Nanobody design against tRNA (guanine-N(7)-)-methyltransferase

The target was tRNA (guanine-N(7)-)-methyltransferase from Lachnospiraceae.

Target sequence: MRLRHIPGCEDFVAGSTSVVHSPEQYQGRWSQFFGNTHPIELEIGMGKGQFIRELSRRRPEVNFLGLERYETVLMKAIQRKEREEAELPEYLRRRNLYFLCEDARRLPELFSEGEISKLYLNFSDPWPKASHAPRRLTSPAFMKLYDIVLAAAGQVEFKTDNQALFAWSLEAIPEAGWELRYVTHDLHAEPEAADNVMTEYEEKFSAKGQKICKLIAVRKSRKAYNKEDHDGKAAF

Starting nanobody, numbered sequentially along the chain: QVQLQESGGGLVQAGGSLRLSCAASGSTSSILLMGWYRQAPGKQREFVAISFGDFTFYAGSVKGRFTISRDNAKNTVYLQMNSLEPEDTAVYYCNVQSGAREYWGQGTQVTVSA

Predicted complex (target, then binder):
Amino acid sequence: MRLRHIPGCEDFVAGSTSVVHSPEQYQGRWSQFFGNTHPIELEIGMGKGQFIRELSRRRPEVNFLGLERYETVLMKAIQRKEREEAELPEYLRRRNLYFLCEDARRLPELFSEGEISKLYLNFSDPWPKASHAPRRLTSPAFMKLYDIVLAAAGQVEFKTDNQALFAWSLEAIPEAGWELRYVTHDLHAEPEAADNVMTEYEEKFSAKGQKICKLIAVRKSRKAYNKEDHDGKAAF
Amino acid sequence: QVQLQESGGGLVQAGGSLRLSCAASGSTSSILLMGWYRQAPGKQREFVAISFGDFTFYAGSVKGRFTISRDNAKNTVYLQMNSLEPEDTAVYYCNVQSGAREYWGQGTQVTVSA
């Protein structure tokens, strides 16, 4: 998606209490930020935040962080969140959703090992040239970063309408040491579509007949090192 | 296809230092991520250090003691391990991503005696 700069968006984001500023200070301490020990779930590239706002409403027992790199997009997400909150009495306003204005390559600086319970990738950039494959959010490089920050039972959920990106990801994710727990090439035709929370993009393009692909990845079980097997049988 | 050659492991006393090297050869033009993992007896493999573009990351247990560096002209990644402790004893594995594929070294033993 190409974005035009909106004047004042940097100041708007910098002044927002919906954004966690200097988030690296909370690495290993996110429970202190939220004031509870609820699981933390993260959306990377959240857009205007429809998906994560709806999740946070449905699941008050979970803390949510939405990561967006672009201040222009993040400003719109903030405005949507605050507009929705203004329609509620103060005692119904939630404190389980905040935003990060950050590059996803920083994840291990923002979170300690195992601090994220689930990660969502919704309609990420496909980077169609083969030389740009490492930039894809399902690339082995990014999957390594997710492996660092995800809890042992944590999952990566990936949705896209891009068939080539999805096919590529189905090969790349297992190569990176992950297991595909769920795969569909037409999410809205599946029984679990009843529980699917849609992004704004997803609503628009599924209404036009685009098929939405989804997968869920978990880490493969790894064998514990056995000293007697070291030379010939170390597993990865 | 990428081949990895690791070196630099061995036996060292607590408080000592070692430097691991991992040279990548073959189809290396697309290497972006290089790093180190380790696996101690009876434990799962764990991340040690990663170099990814301009970013470097360290496991909490090694931060401040270990330094990852790269020589891109030689497609070689190094792990300088200082102030070694017995808990650092493990097989250390080089890890490289080239394009869409991931590669692992055969591992080198590091043993830290008390």

Every structure and binding outcome described here was predicted by computation, and none was measured.

Mutant 1. T56E replaced a CDR2 threonine that only grazed target Glu109. The change was predicted to be neutral for binding, and the starting design remained the incumbent. Glu56 made no lasting contact with the target, which probably explained why the added charge mattered little.

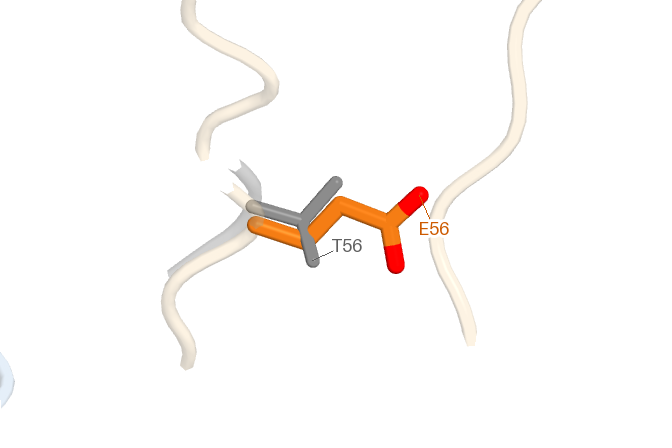
T56E, with the old side chain in gray and the new one in orange; target residues, blue in close-ups, are too distant to be drawn here. Here and below, any dashes link polar atoms that lie close in one sampled model; only those that persist from model to model count as bonds in the text.

Mutant 2. F55L replaced a CDR2 phenylalanine that lay against target Arg105 and Arg106. In the predictions, F55L appeared to boost binding greatly, and this mutant became the incumbent. Leu55 still rested on Arg105. Elsewhere, binder Gln44 gained a hydrogen bond to the backbone of target Arg222, while binder Glu102 stopped packing against target Lys144 but kept their salt bridge. A smaller hydrophobic side chain may have suited the aliphatic part of Arg105 while letting the nanobody settle more favorably.

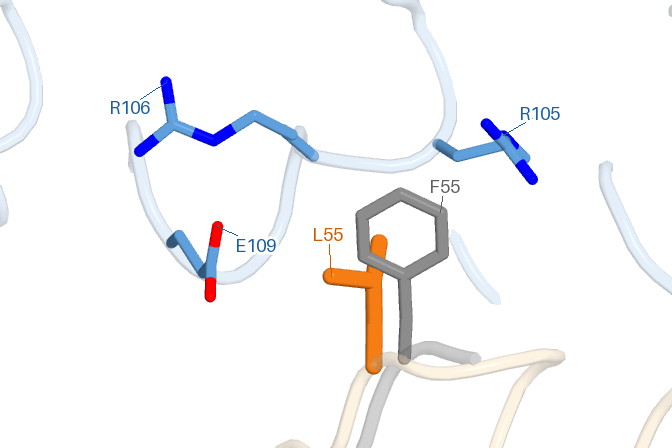
F55L with target Arg105, Arg106 and Glu109.

Mutant 3. L33Y/F57Y altered a CDR1 leucine that touched target Ala141 and a CDR2 phenylalanine seated on target Pro108, Glu109 and Leu145. Modelling the pair suggested much poorer binding, and the incumbent stood. The nanobody could not be placed reliably on the target. Extra bulk at position 33 or a hydroxyl facing a partly nonpolar patch at 57 could have been responsible, but the two were not separated.

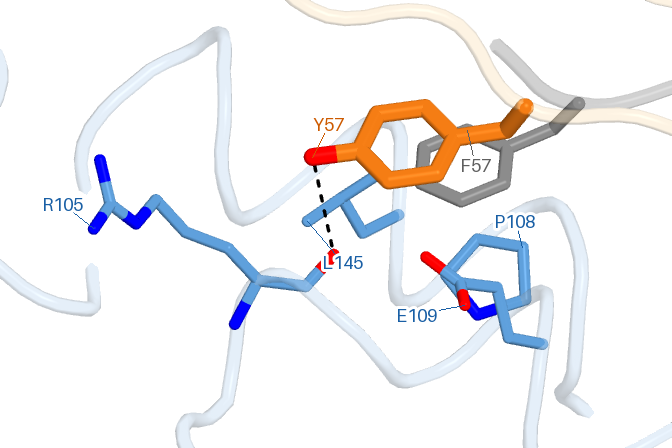
F57Y with target Arg105, Pro108, Glu109 and Leu145.

Mutant 4. L55N put a polar amide in place of the CDR2 leucine resting on target Arg105. The change was predicted to hurt binding, so Leu55 stayed. Asn55 made only glancing contact with the arginine. Since asparagine is also smaller than phenylalanine, the advantage of leucine probably involved its nonpolar surface as well as its size.

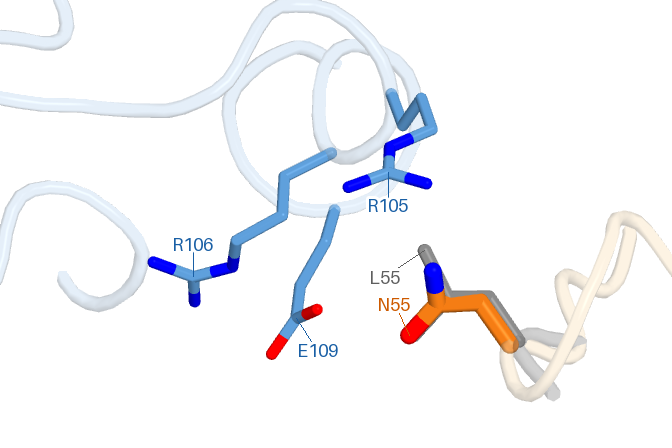
L55N with target Arg105, Arg106 and Glu109.

Mutant 5. L55F/F57M changed two CDR2 residues: Leu55, which lay on target Arg105, and Phe57, which covered target Pro108, Glu109 and Leu145. As computed, the pair appeared to compromise binding severely, and it was dropped. No dependable bound arrangement emerged. Restoring Phe55 undid the large gain of mutant 2 and might alone have explained the loss, leaving the effect of Met57 unknown.

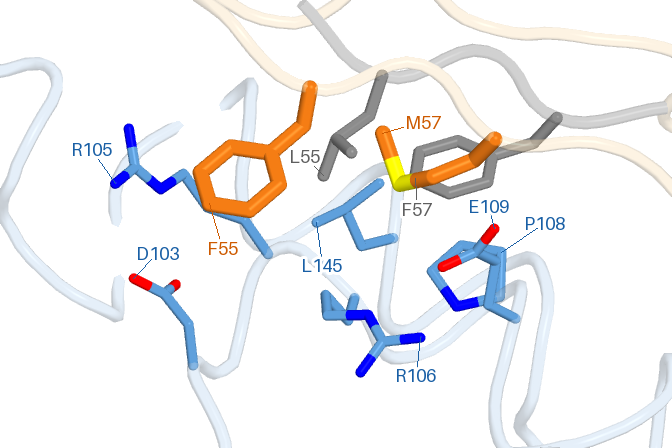
L55F/F57M with target Asp103, Arg105, Arg106, Pro108, Glu109 and Leu145.

Mutant 6. L55P/E102D replaced the CDR2 leucine on target Arg105 and shortened the CDR3 glutamate that formed a salt bridge with target Lys144. Evaluating the model suggested far poorer binding, and the incumbent was kept. The complex was too uncertain for contacts to be read. Proline restricts the backbone and could have distorted CDR2, although this mutant alone could not assign the loss to either replacement.

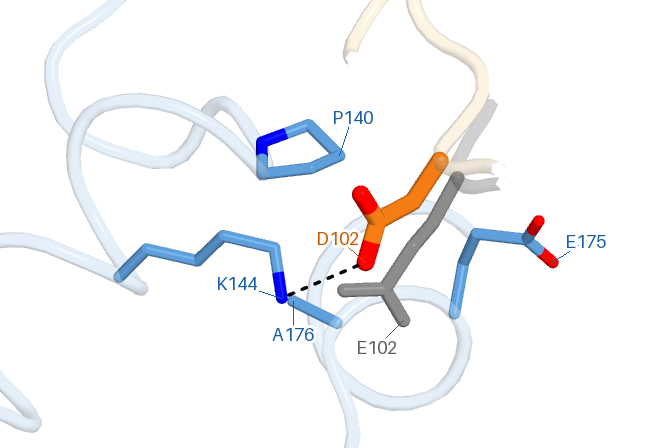
E102D with target Pro140, Lys144, Glu175 and Ala176.

Mutant 7. L32E/E102D changed a CDR1 leucine that brushed target Pro134 and Ala141, together with the CDR3 glutamate paired with target Lys144. The change was predicted to help binding, and both replacements entered the incumbent. Glu32 packed against Pro134, while Asp102 kept the salt bridge and also lay against target Glu175. Closer packing at either site may have contributed. That aspartate was tolerated here made Pro55 the likelier cause of the loss in mutant 6.

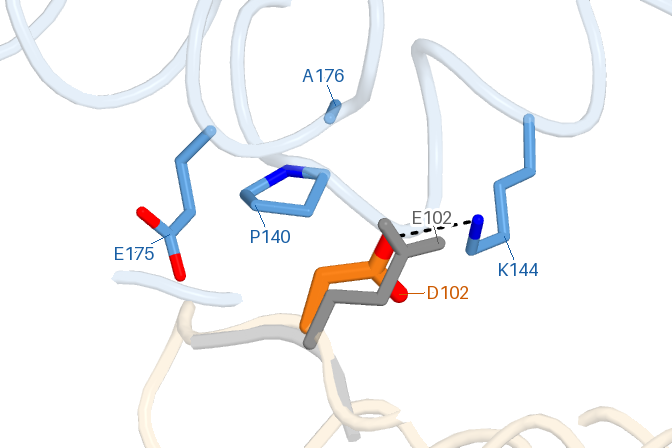
E102D beside target Pro140, Lys144, Glu175 and Ala176.

Mutant 8. I50T replaced a CDR2 isoleucine in marginal contact with target Ile148. In the predictions, I50T appeared to compromise binding heavily, and Ile50 was retained. The mutant had no trustworthy placement on the target. So slight a contact did not explain so large a loss; the isoleucine may instead have supported neighboring binder side chains.

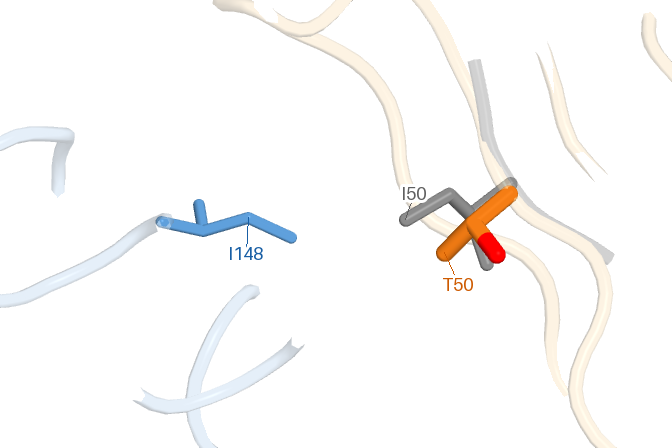
I50T with target Ile148.

Mutant 9. D102N removed the charge from the CDR3 aspartate that bridged to target Lys144 and touched target Glu175. Modelling D102N suggested much poorer binding, so Asp102 stayed. Asn102 still lay against Glu175 and made a backbone hydrogen bond to it, but the salt bridge was gone. Because the two side chains are nearly the same shape, the lost charge pairing was the most likely cause.

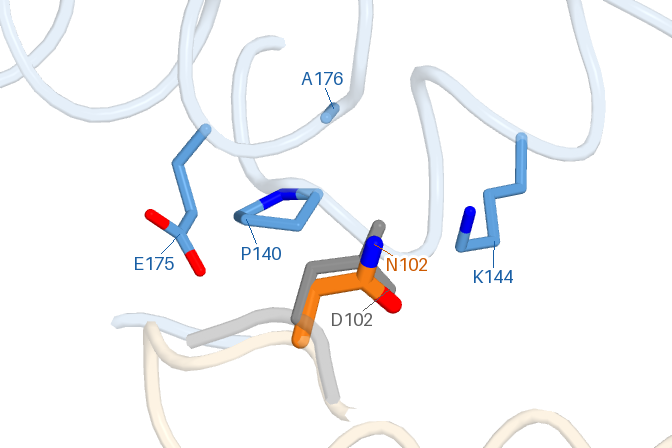
D102N with target Pro140, Lys144, Glu175 and Ala176.

Mutant 10. L55I/N95S altered the CDR2 leucine on target Arg105 and a CDR3 asparagine that both packed against and hydrogen-bonded to target Lys144. The change was predicted to hurt binding badly and was not carried forward. Ile55 kept the Arg105 contact, whereas Ser95 scarcely reached the lysine. Binder Phe52 and Asp102 gained contacts with target Phe142 and Ala176, respectively, but binder Gly60 lost its backbone hydrogen bond to target Glu113. The looser hold on Lys144 was a plausible cause, though an effect of Ile55 could not be excluded.

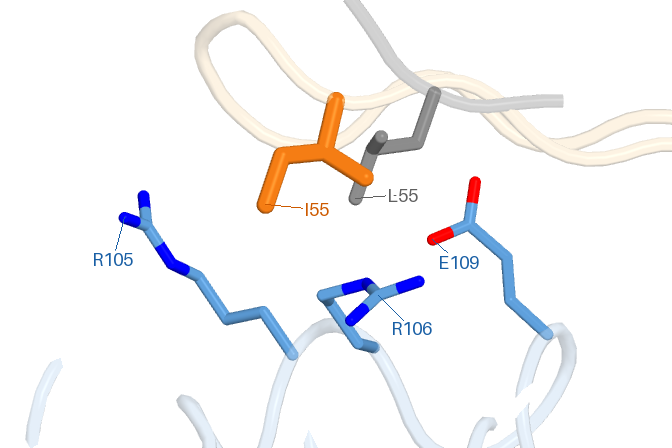
L55I with target Arg105, Arg106 and Glu109.

Mutant 11. F57L/D102L replaced the CDR2 ring on target Pro108, Glu109 and Leu145 and the CDR3 aspartate engaging target Lys144 and Glu175. As computed, the pair appeared to weaken binding greatly, and the incumbent stood. The nanobody shifted, and Leu57 no longer reached Leu145. Leu102 touched target Pro140, Lys144, Glu175 and Ala176, with a backbone hydrogen bond to Glu175, but could form no salt bridge. Binder Glu32 gained a salt bridge to target Arg135, and binder Phe52 gained a backbone hydrogen bond to target Arg105 and contact with Phe142, while binder Gly60 lost its bond to target Glu113. The new contacts apparently could not make up for those given away.

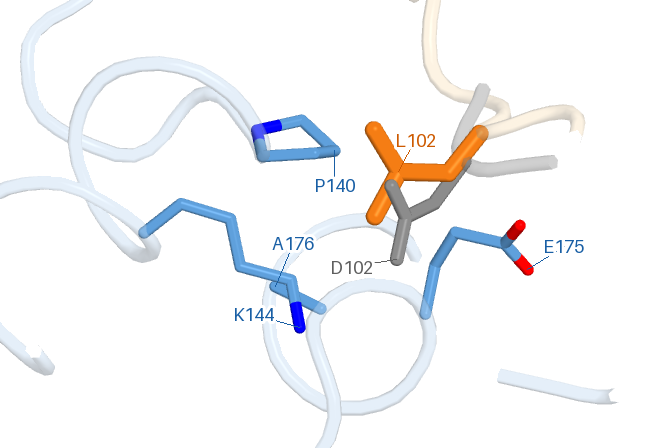
D102L with target Pro140, Lys144, Glu175 and Ala176.

Mutant 12. F57K put a flexible, charged side chain where the CDR2 phenylalanine met target Pro108, Glu109 and Leu145. Modelling F57K suggested poorer binding, so Phe57 remained. The nanobody adopted a different pose, with Lys57 only skimming target Ala14 and His21. Although target Glu109 offered an opposite charge, the original patch seemed to prefer a broad nonpolar ring.

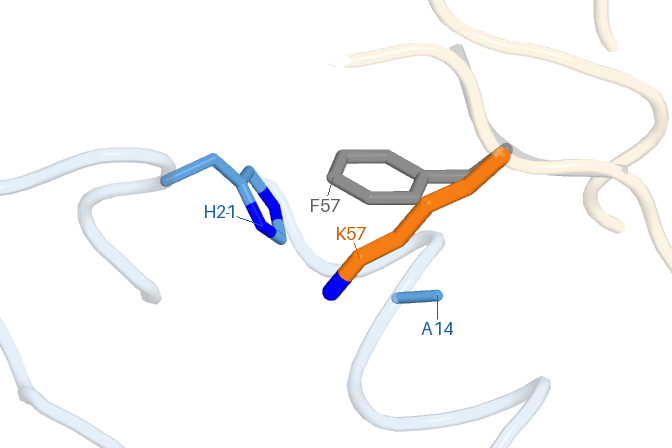
F57K with target Ala14 and His21, the old binder laid onto the new pose.

Mutant 13. L33F/I50H introduced rings at CDR1 Leu33, which touched target Ala141, and CDR2 Ile50, which grazed target Ile148. The change was predicted to hurt binding greatly, and neither replacement was kept. Phe33 packed against target Ala141 and Lys144, while His50 lightly touched target Lys144, Leu145 and Ile148. Binder Glu32 gained a salt bridge to target Arg135, binder Tyr37 reached Lys144, and binder Phe52 made a backbone hydrogen bond to target Arg105. The bond from binder Gly60 to target Glu113 was again lost. These contacts did not readily explain the size of the drop, though mutant 8 cast suspicion on removing Ile50.

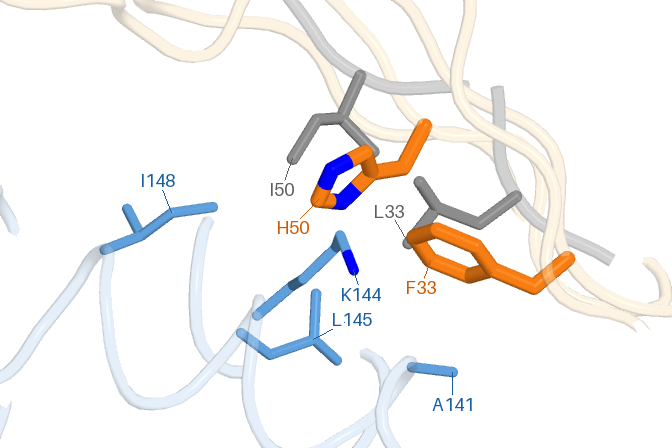
L33F/I50H with target Ala141, Lys144, Leu145 and Ile148.

Mutant 14. N95Y enlarged the CDR3 asparagine that lay against target Lys144 and hydrogen-bonded to it. In the predictions, N95Y appeared to compromise binding severely, and Asn95 stayed. Tyr95 kept the packing but not the hydrogen bond, and binder Asp102 lost both its salt bridge to Lys144 and its contact with target Glu175. A hydrogen bond appeared between binder Lys63 and target Gln27. The bulky ring probably disrupted the polar arrangement around Lys144.

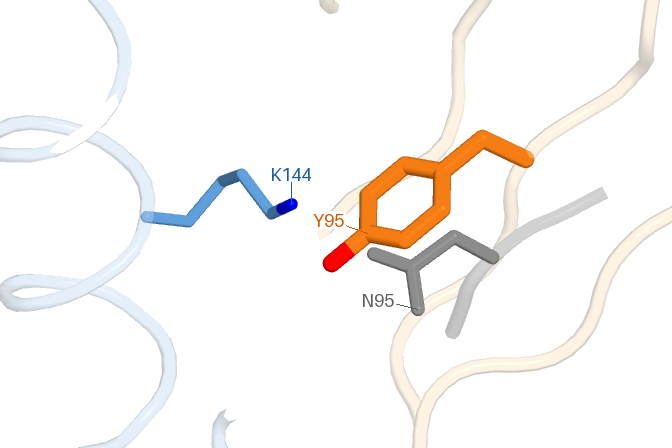
N95Y with target Lys144.

Mutant 15. Q97V/R101K changed two CDR3 residues: Gln97, which rested on target Pro140 and Ala141, and Arg101, which hardly reached target Glu175. Modelling the pair suggested better binding, and this mutant became the incumbent. Val97 packed against target Ala141 and Lys144, and Lys101 settled against Glu175. Valine may have suited the alanine methyl group and the aliphatic stem of Lys144, while Lys101 kept a positive charge near the glutamate. Neither replacement could be credited alone.

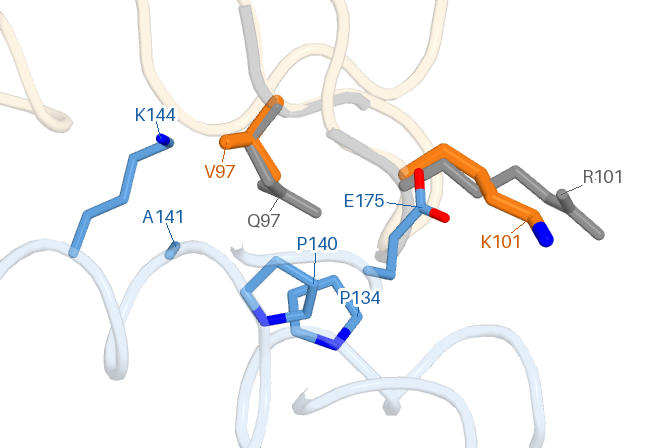
Q97V/R101K with target Pro134, Pro140, Ala141, Lys144 and Glu175.

Mutant 16. S30N/F52L altered a CDR1 serine with no persistent target contact and a CDR2 phenylalanine spanning target Arg105, Ala141 and Leu145. The change was predicted to be about neutral for binding, and the incumbent was retained. Asn30 likewise found no stable partner. Leu52 kept Arg105 and Leu145 but lost Ala141, and binder Asp102 stopped packing against target Glu175. Leucine seemed to preserve enough of the hydrophobic contact at position 52.

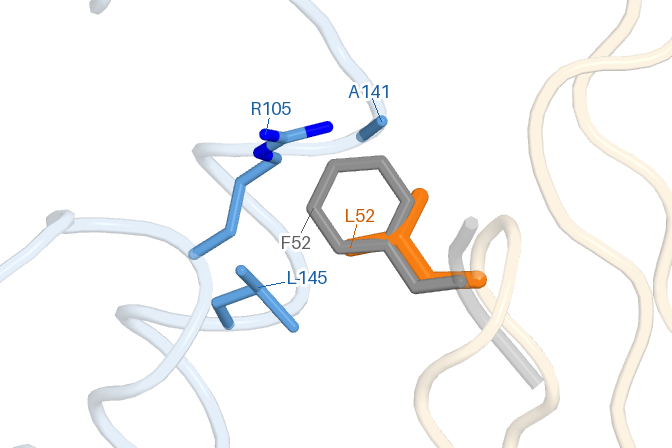
F52L with target Arg105, Ala141 and Leu145.

The best design overall was mutant 15, which carried L32E/F55L/Q97V/R101K/E102D. It was predicted to bind far better than the starting nanobody, and its interface was modelled with confidence.

Final sequence: QVQLQESGGGLVQAGGSLRLSCAASGSTSSIELMGWYRQAPGKQREFVAISFGDLTFYAGSVKGRFTISRDNAKNTVYLQMNSLEPEDTAVYYCNVVSGAKDYWGQGTQVTVSA

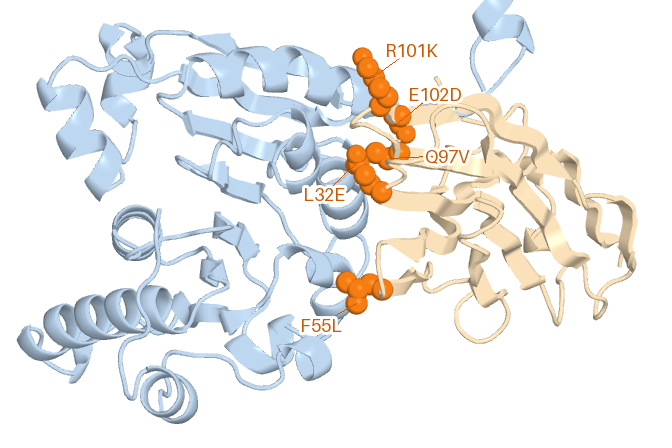
The final complex, with the target in pale blue, the binder in pale orange and the side chains that differ from the start as orange spheres.

The predictions favored a binder that held target Lys144 with a negative charge at position 102 and a compact hydrogen-bonding side chain at 95, supplied here by aspartate and asparagine. Binder Leu33 and Val97 added nonpolar packing against target Ala141 and Lys144, with binder Lys101 on target Glu175 and binder Glu32 on target Pro134. The gains from L32E/E102D and Q97V/R101K were seen only as pairs.

In CDR2, the predictions favored leucine at 55 against target Arg105 and Arg106, phenylalanine at 57 over target Pro108, Glu109 and Leu145, and isoleucine at 50 despite its slight contact. Position 52 appeared to accept either phenylalanine or leucine. The framework also took part, with binder Gln39 on target Tyr225, binder Gln44 bonded to target Arg222, binder Phe47 on target Glu113 and Ile148, and binder Gly60 bonded to that same glutamate.

The predictions argued against neutralizing position 102, placing a bulky ring at 95, restoring phenylalanine at 55, or introducing polar residues at 50, 55 or 57. New contacts elsewhere did not rescue predicted binding in any mutant that lost the salt bridge or the hydrogen bond to target Lys144.